Client: The target is a hemerythrin-like domain-containing protein from Sphingobacterium.

Target sequence: METQEKIISTFEELQDAIRSLKNQMVEFELLFNQACDRHIASDFQKEWLLDRIASRHDIISLRHDSLLLVRETVAAFRDFDGFFLDLGQLLQSLEGLMLQHAEEEEYEVAAIIKHWHEKFANAVFFTADLTC

Starting nanobody, numbered sequentially along the chain: QVQLVESGGGLVQAGGSLRLSCAASGFTFSISIMHWYRQAPGKEREWVAAITPFGGSPHYADSVKGRFTISRDNAKNTVYLQMNSLKPEDTAVYYCNVERIIRGGGSREYWGQGTQVTVSA

Co-folded model of the target and the binder:
């Protein structure tokens, strides 16, 4: 079924994005520890370097954790055979998650969830090309 | 908000050992540099040790190398200072300190209330 193929492909894109962010977090840990050693060895003179590296970690970590929330929500609608059921409820659950984080003033998290809600909605609703 | 709570201080005879603990909250512990400082009466606060983030590298002041060991447990948000071969000169209030790396620069302004270590002859 074309809709199922699109949803499965979108879920695979989500998994790939999570894996990419995890790899970036591992690289950050190595670079940050090296920078900390140099900062201490220089009698604490490398604060600017640590700040630059840490700012990237916060962004990567927030994105990674947000995608884990999306995956957990979507995977709840995946059956044993890998097909996605109750697609309307799947989209409503993502919208609810987005609104919950927006109400908690976690706007960056809400924006990431909104982006993936739109990707899954496009997979569900654009199966009939509306150009006709 | 940042909170640091030291414990484990006390009175000990020269040559003895103590283990200090610092429980931390209100910040991302795993990416922070954790420090121990000490202050003896009438003296300036003195840096003692630091441990870098994650599974971290320890760093020591020359006066304590070989006698003190700093470690961290990221699952418990706790940093430790194992003090061996204690001398009367180690008598001080020991402070836990965090060096937070945040947007806009790092900060070492957050301190615990301290724990007293007294080493008698």
């Amino acid at each position: 079924m074309e809709t199922q193929e699109k949803i499965i492909s979108t879920f695979e894109e989500l998994q790939d994005a999570i894996r990419s962010l995890k790899n970036q977090m591992v690289e950050f840990e190595l670079l940050f520890n090296q920078a900390c050693d140099r900062h201490i060895a220089s009698d604490f003179q490398k604060e600017w370097l640590l700040d630059r590296i840490a700012s990237r970690h916060d962004i990567i970590s927030l994105r990674h954790d947000s995608l884990l929330l999306v995956r957990e929500t979507v995977a709840a609608f995946r059956d044993f055979d890998g097909f996605f059921l109750d697609l309307g409820q799947l989209l409503q659950s993502l919208e609810g998650l987005m609104l919950q984080h927006a109400e908690e003033e976690e706007y960056e998290v809400a924006a990431i969830i909104k982006h993936w809600h739109e990707k899954f909605a496009n997979a569900v609703f654009f199966t009939a090309d509306l150009t006709c | 908000q940042v909170q640091l709570v030291e414990s484990g201080g006390g009175l000990v005879q020269a040559g003895g050992s103590l283990r200090l603990s610092c429980a931390a909250s209100g910040f991302t512990f795993s990416i922070s540099i954790m420090h121990w400082y000490r202050q003896a009466p009438g003296k300036e606060r003195e840096w003692v040790a630091a441990i870098t983030p994650f599974g971290g590298s320890p760093h020591y002041a020359d006066s304590v190398k070989g006698r003190f060991t700093i470690s961290r447990d990221n699952a418990k948000n706790t940093v430790y200072l194992q003090m061996n071969s204690l001398k009367p000169e180690d008598t001080a209030v020991y402070y836990c300190n965090v060096e937070r790396i945040i947007r806009g620069g790092g900060s070492r302004e957050y301190w615990g209330q301290g724990t007293q270590v007294t080493v008698s002859a």

Consultant: All structures and binding effects here are computational predictions, not experimental measurements.

Client: What does p.Thr52Arg + p.Gly106Arg do to the nanobody?

Consultant: It is predicted to diminish binding, so the start remains the running best. Neither design settles into a reliable pose, which leaves the effect of these CDR2 and CDR3 arginines unexplained.

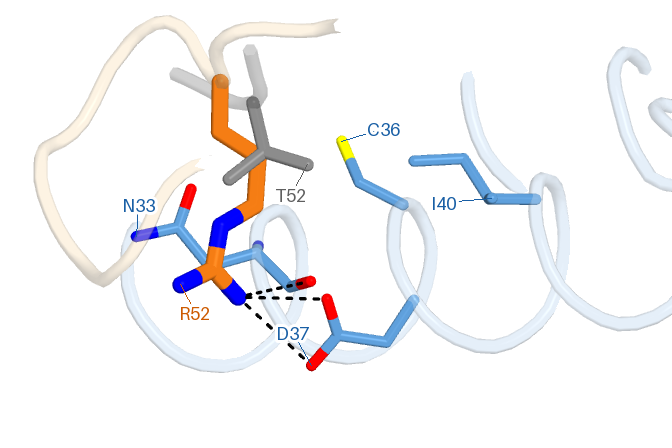
Binder p.Thr52Arg with target Asn33, Cys36, Asp37 and Ile40; close-ups show old side chains gray, new ones orange and target residues blue. Here and below, any dashes link polar atoms that lie close in one sampled model; the discussion ignores those that don't recur across predictions.

Client: And p.Ile102Thr + p.Arg108Tyr, in CDR3?

Consultant: Predicted binding is essentially unchanged, and the pair is not kept. The nanobody's placement is still too uncertain to interpret.

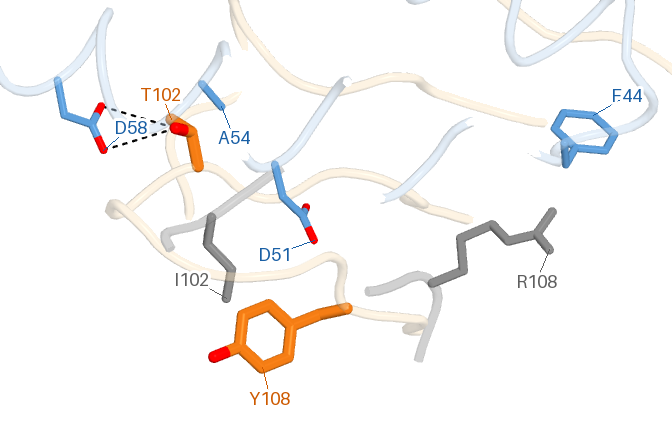
Binder p.Ile102Thr + p.Arg108Tyr with target Phe44, Asp51, Ala54 and Asp58.

Client: What about p.Ile101Phe + p.Ile102Asn, in the same loop?

Consultant: This step is expected to help and becomes the running best. A credible pose emerges, yet neither new residue touches the target consistently, so contacts don't explain the gain or show which substitution matters.

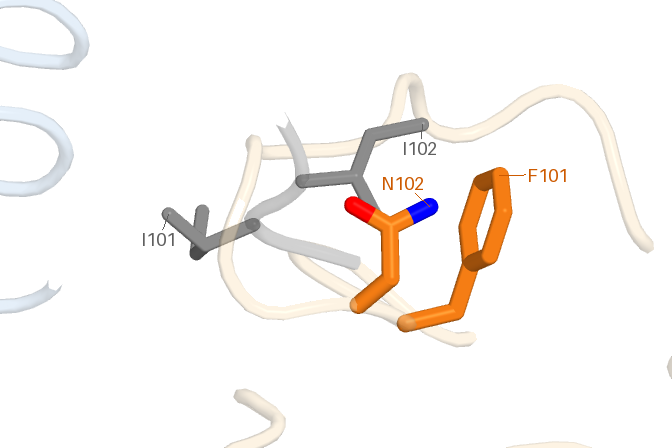
Binder p.Ile101Phe + p.Ile102Asn, with the old binder laid onto the new pose.

Client: How does p.Ile33Thr + p.Gly105Arg fare?

Consultant: Predicted binding is reduced, and both are dropped. In CDR1, Ile33 rests against target Cys36, while Gly105 in CDR3 grazes target Glu47 and Asp51. Afterwards the pose becomes unreliable. Polar threonine may weaken a hydrophobic contact, or arginine may crowd the loop.

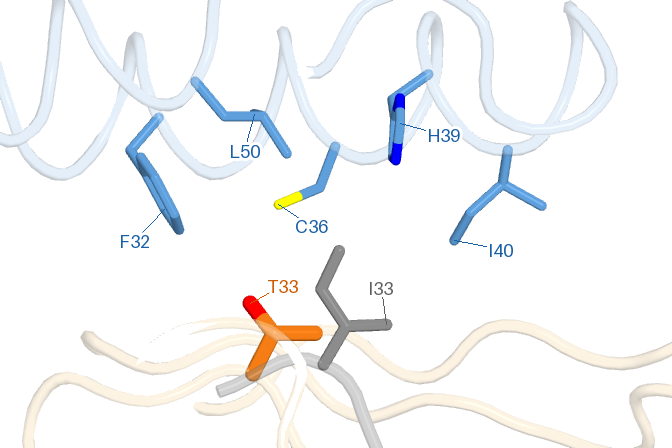
Binder p.Ile33Thr with target Phe32, Cys36 and Ile40.

Client: And p.Ile31Leu + p.Ser57Asn?

Consultant: The pair is predicted to boost binding and is carried forward. In CDR1, Ile31 only brushes target Phe32, whereas Leu31 nestles against target Phe28 and His57. In CDR2, Ser57 hardly reaches target Asp37, but the longer Asn57 hydrogen-bonds to it. Binder Phe101 also gains contact with target Phe32 and Glu47, although binder Arg100 loses its salt bridge to that glutamate. Better hydrophobic fit and the new hydrogen bond could both contribute.

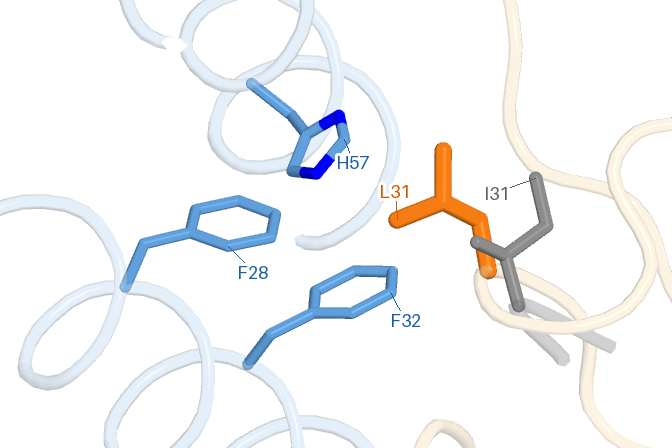
Binder p.Ile31Leu with target Phe28, Phe32 and His57.

Client: What comes of p.Pro53Gln + p.Ser107Leu?

Consultant: It is expected to hurt, so the running best stands. In CDR2, Pro53 lies against target Phe32 and Cys36, its backbone hydrogen-bonding to target Asn33; Ser107 in CDR3 skims target Glu47. The variant has no dependable pose, and either substitution could be responsible.

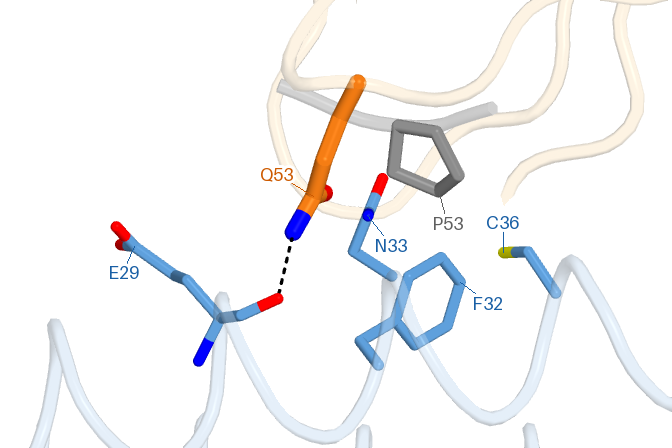
Binder p.Pro53Gln with target Phe32, Asn33 and Cys36.

Client: How about p.Gly55Ile + p.Gly56Ser, in CDR2?

Consultant: Predicted binding is improved, and both stay. Binder Gly55 has no lasting contact, but Ile55 supplies a side chain that leans on target Asn33. Binder Ser56, like the glycine, only grazes that residue. Meanwhile Asn102 in CDR3 meets target Ala54 and Ser55 and hydrogen-bonds to target Asp58. Replacing flexible glycines may steady the loop as well as add surface.

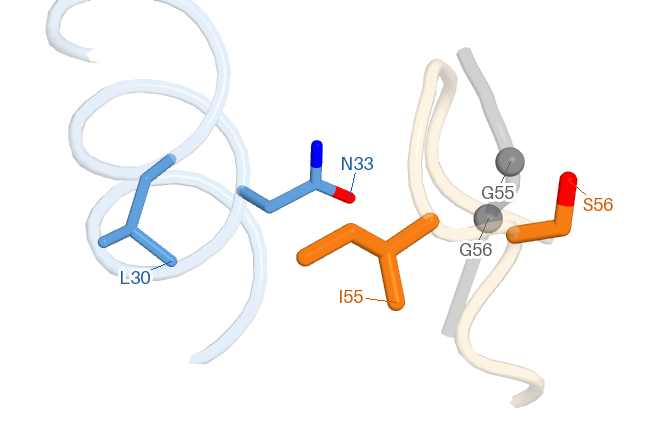
Binder p.Gly55Ile + p.Gly56Ser with target Leu30 and Asn33.

Client: And p.Leu31His + p.Glu99Leu?

Consultant: This step is predicted to impair binding and is discarded. Binder Leu31 now sits against target Phe32, while His31 finds no stable partner. In CDR3, Leu99 touches target Glu47 but cannot make Glu99's hydrogen bond to target His39. The bond from binder Asn57 to target Asp37 also disappears. Any of these losses might matter.

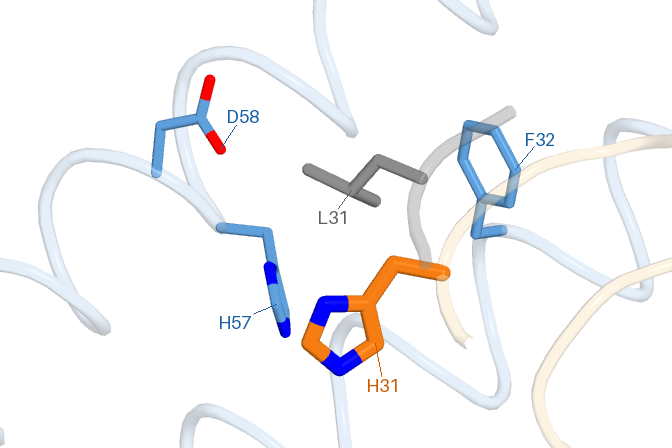
Binder p.Leu31His with target Phe32, His57 and Asp58.

Client: What does p.Glu109Gln do alone?

Consultant: It is predicted to be beneficial and joins the running best. Neither side chain at this CDR3 position holds on to the target, so the effect looks indirect. Binder Glu99 gains packing against target His39, and binder Arg108 against target Glu47. Removing a negative charge may suit this acidic surface, although binder Glu99 also ends up near target Glu47.

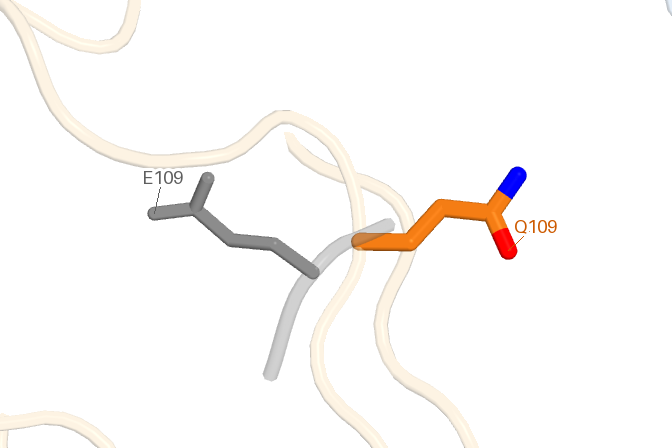
Binder p.Glu109Gln, with no target residue close enough to draw.

Client: What about p.Phe101Thr?

Consultant: Predicted binding is reduced, so phenylalanine stays. Its ring spans target Phe32, Glu47, Leu50 and Asp51. Threonine keeps target Phe32 and Leu50 and adds Ala54, but lets go of both acidic residues. It is probably too small to fill the site, and a new salt bridge from binder Arg103 to target Asp58 does not compensate.

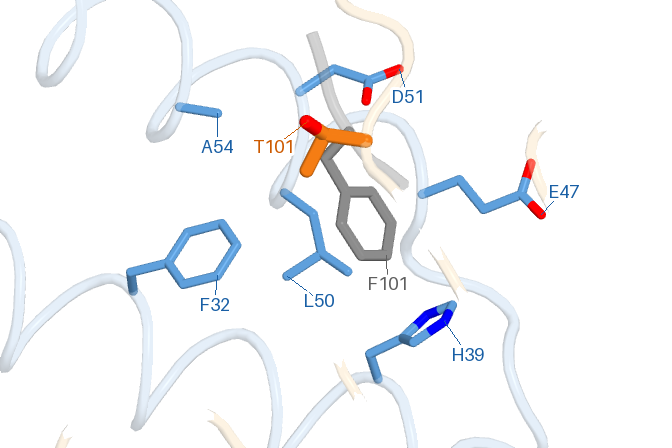
Binder p.Phe101Thr with target Phe32, Glu47, Leu50, Asp51 and Ala54.

Client: And p.Phe101His?

Consultant: That is also expected to hurt and is set aside. Histidine retains packing against target Phe32, Glu47 and Leu50 and hydrogen-bonds to target Asp51, but backbone bonds from binder Pro53 and Ile55 to target Asn33 vanish. Together with threonine, this suggests that a large hydrophobic ring is worth more here than a polar contact.

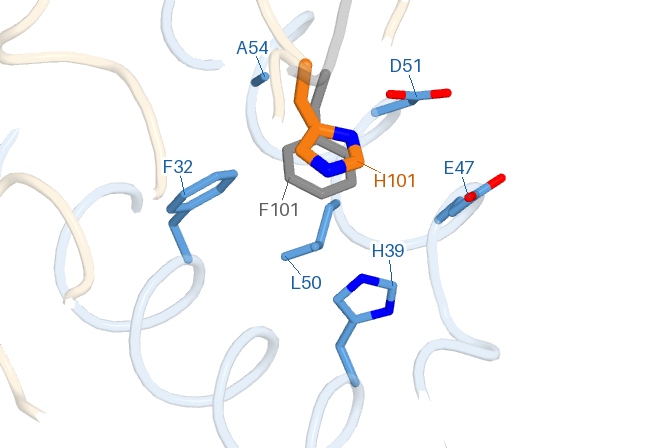
Binder p.Phe101His with target Phe32, Glu47, Leu50 and Asp51.

Client: How does p.Glu99Asp fare?

Consultant: It is predicted to diminish binding sharply and is rejected. Binder Glu99 lies along target His39 and hydrogen-bonds to it; aspartate, one carbon shorter, scarcely reaches it. Binder Asn102 also loses contacts with target Asp51 and Ala54. Since the charge is the same, reach is the likely issue.

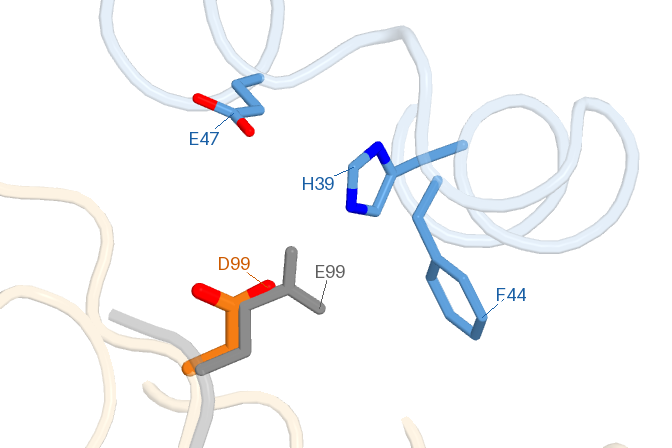
Binder p.Glu99Asp with target His39, Phe44 and Glu47.

Client: And p.Glu99Thr?

Consultant: Predicted binding is greatly reduced, so glutamate remains. Threonine removes the like-charge pairing with target Glu47 but makes no persistent contact. CDR3 contacts shift, with Gly106 and Ser107 gaining hydrogen bonds while Asn102 loses its bond to target Asp51. Leucine, aspartate and threonine all forfeit the bond to target His39, suggesting that it outweighs the nearby repulsion.

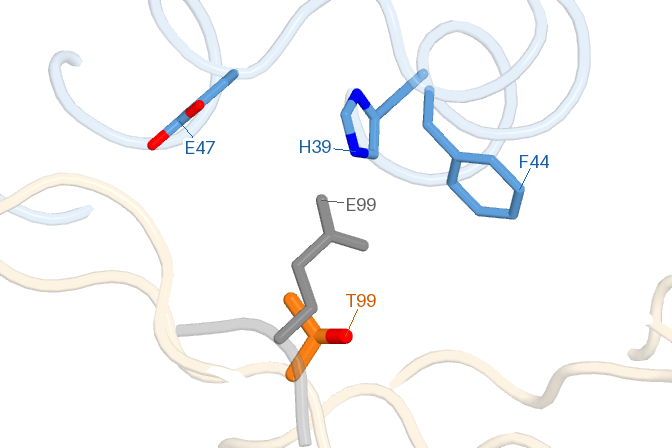
Binder p.Glu99Thr with target His39, Phe44 and Glu47.

Client: What happens with p.Pro53Ile?

Consultant: It is predicted to improve binding, giving a new running best. Proline's packing against target Phe32 and backbone bond to target Asn33 both go, and isoleucine makes no steady contact itself. Instead, binder Ile33 and Thr52 close in on target Phe32 as binder Phe54 leaves it. Perhaps isoleucine lets the loop seat its neighbours better. Removing proline may not suffice, given the earlier glutamine variant, though that carried a second substitution.

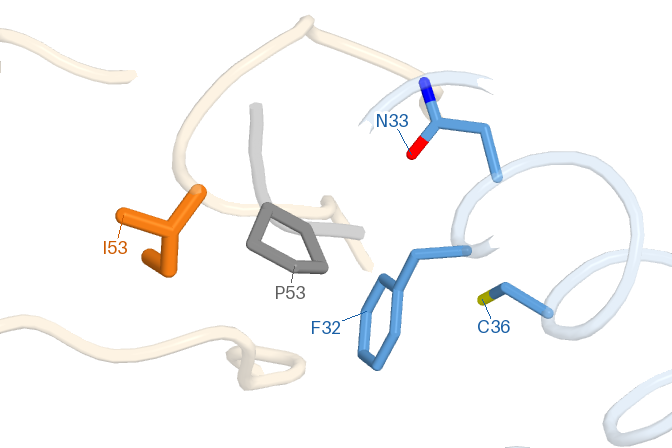
Binder p.Pro53Ile with target Phe32, Asn33 and Cys36.

Client: And p.Ser30Thr, in CDR1?

Consultant: It is predicted to be about neutral and is not adopted. Both residues merely brush target Asp58, so the extra methyl group apparently adds little.

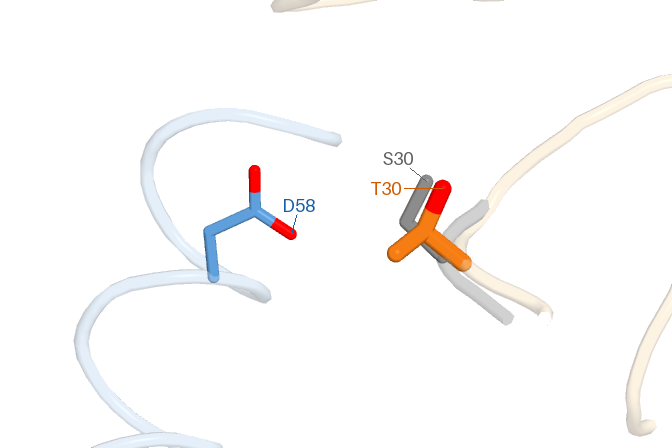
Binder p.Ser30Thr with target Asp58.

Client: What about p.Thr52Tyr + p.His59Gly, in CDR2?

Consultant: The pair is predicted to be deleterious, leaving the running best in place. Binder Thr52 fits against target Phe32, Asn33 and Cys36, hydrogen-bonding to the asparagine. Tyrosine gives up that bond and the phenylalanine contact, instead reaching target Ile40 and bonding to target Asp37. Binder His59 already supplies both those contacts, which glycine loses. Binder Phe54 and Ile55 shed contacts too. Tyrosine's bulk may displace the loop, but its effect cannot be separated from losing histidine.

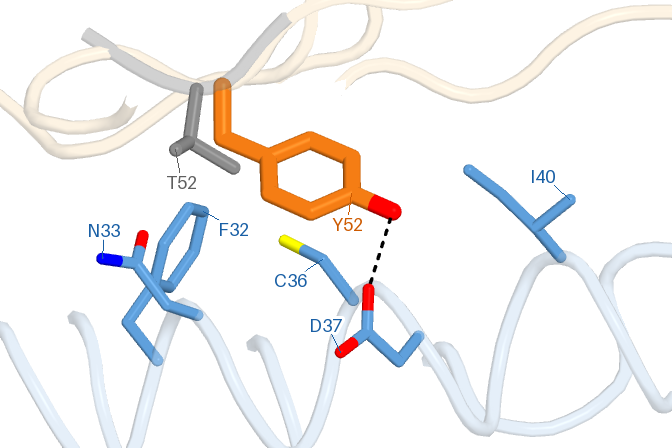
Binder p.Thr52Tyr with target Phe32, Asn33, Cys36, Asp37 and Ile40.

Client: Which design is best overall?

Consultant: The one carrying p.Ile31Leu + p.Pro53Ile + p.Gly55Ile + p.Gly56Ser + p.Ser57Asn + p.Ile101Phe + p.Ile102Asn + p.Glu109Gln. Its predicted binding is greatly improved over the start, and its interface is modelled with confidence.

Its sequence: QVQLVESGGGLVQAGGSLRLSCAASGFTFSLSIMHWYRQAPGKEREWVAAITIFISNPHYADSVKGRFTISRDNAKNTVYLQMNSLKPEDTAVYYCNVERFNRGGGSRQYWGQGTQVTVSA

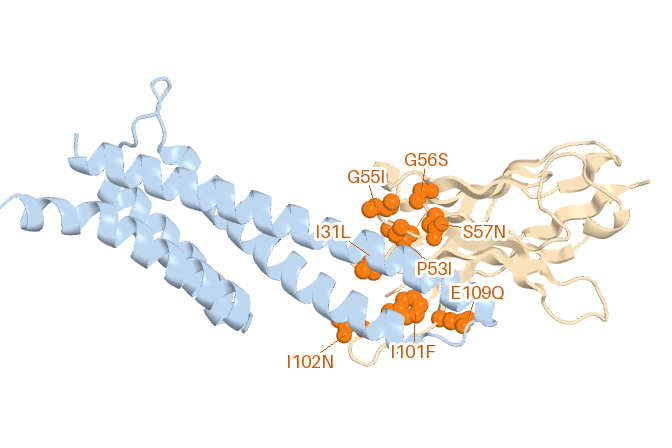
The whole final complex, target pale blue and binder pale orange, with side chains that differ from the start as orange spheres.

Client: So what does this target want from a binder?

Consultant: The predictions favor hydrophobic packing on its largely helical face, surrounded by well-placed hydrogen bonds. Binder Leu31, Ile33 and Phe101 gather around target Phe32, binder Ile55 covers target Glu29 and Leu30, and binder His35 and framework Trp47 meet target Phe44.

On the polar side, binder Thr52 bonds to target Asn33, binder Asn57 and His59 to target Asp37, and binder Asn102 to target Asp51 and Asp58. Binder Arg108 forms a salt bridge with target Asp51.

Single substitutions give the clearest guidance. In the binder, they favor a large hydrophobic ring at 101, a glutamate at 99 long enough to reach target His39, and, apparently indirectly, isoleucine at 53 and neutral glutamine at 109. The predictions disfavor shorter side chains at 99 and smaller or more polar ones at 101. Less certainly, because those substitutions come in pairs, they also disfavor polar residues at 31 and 33 and bulky ones at 52.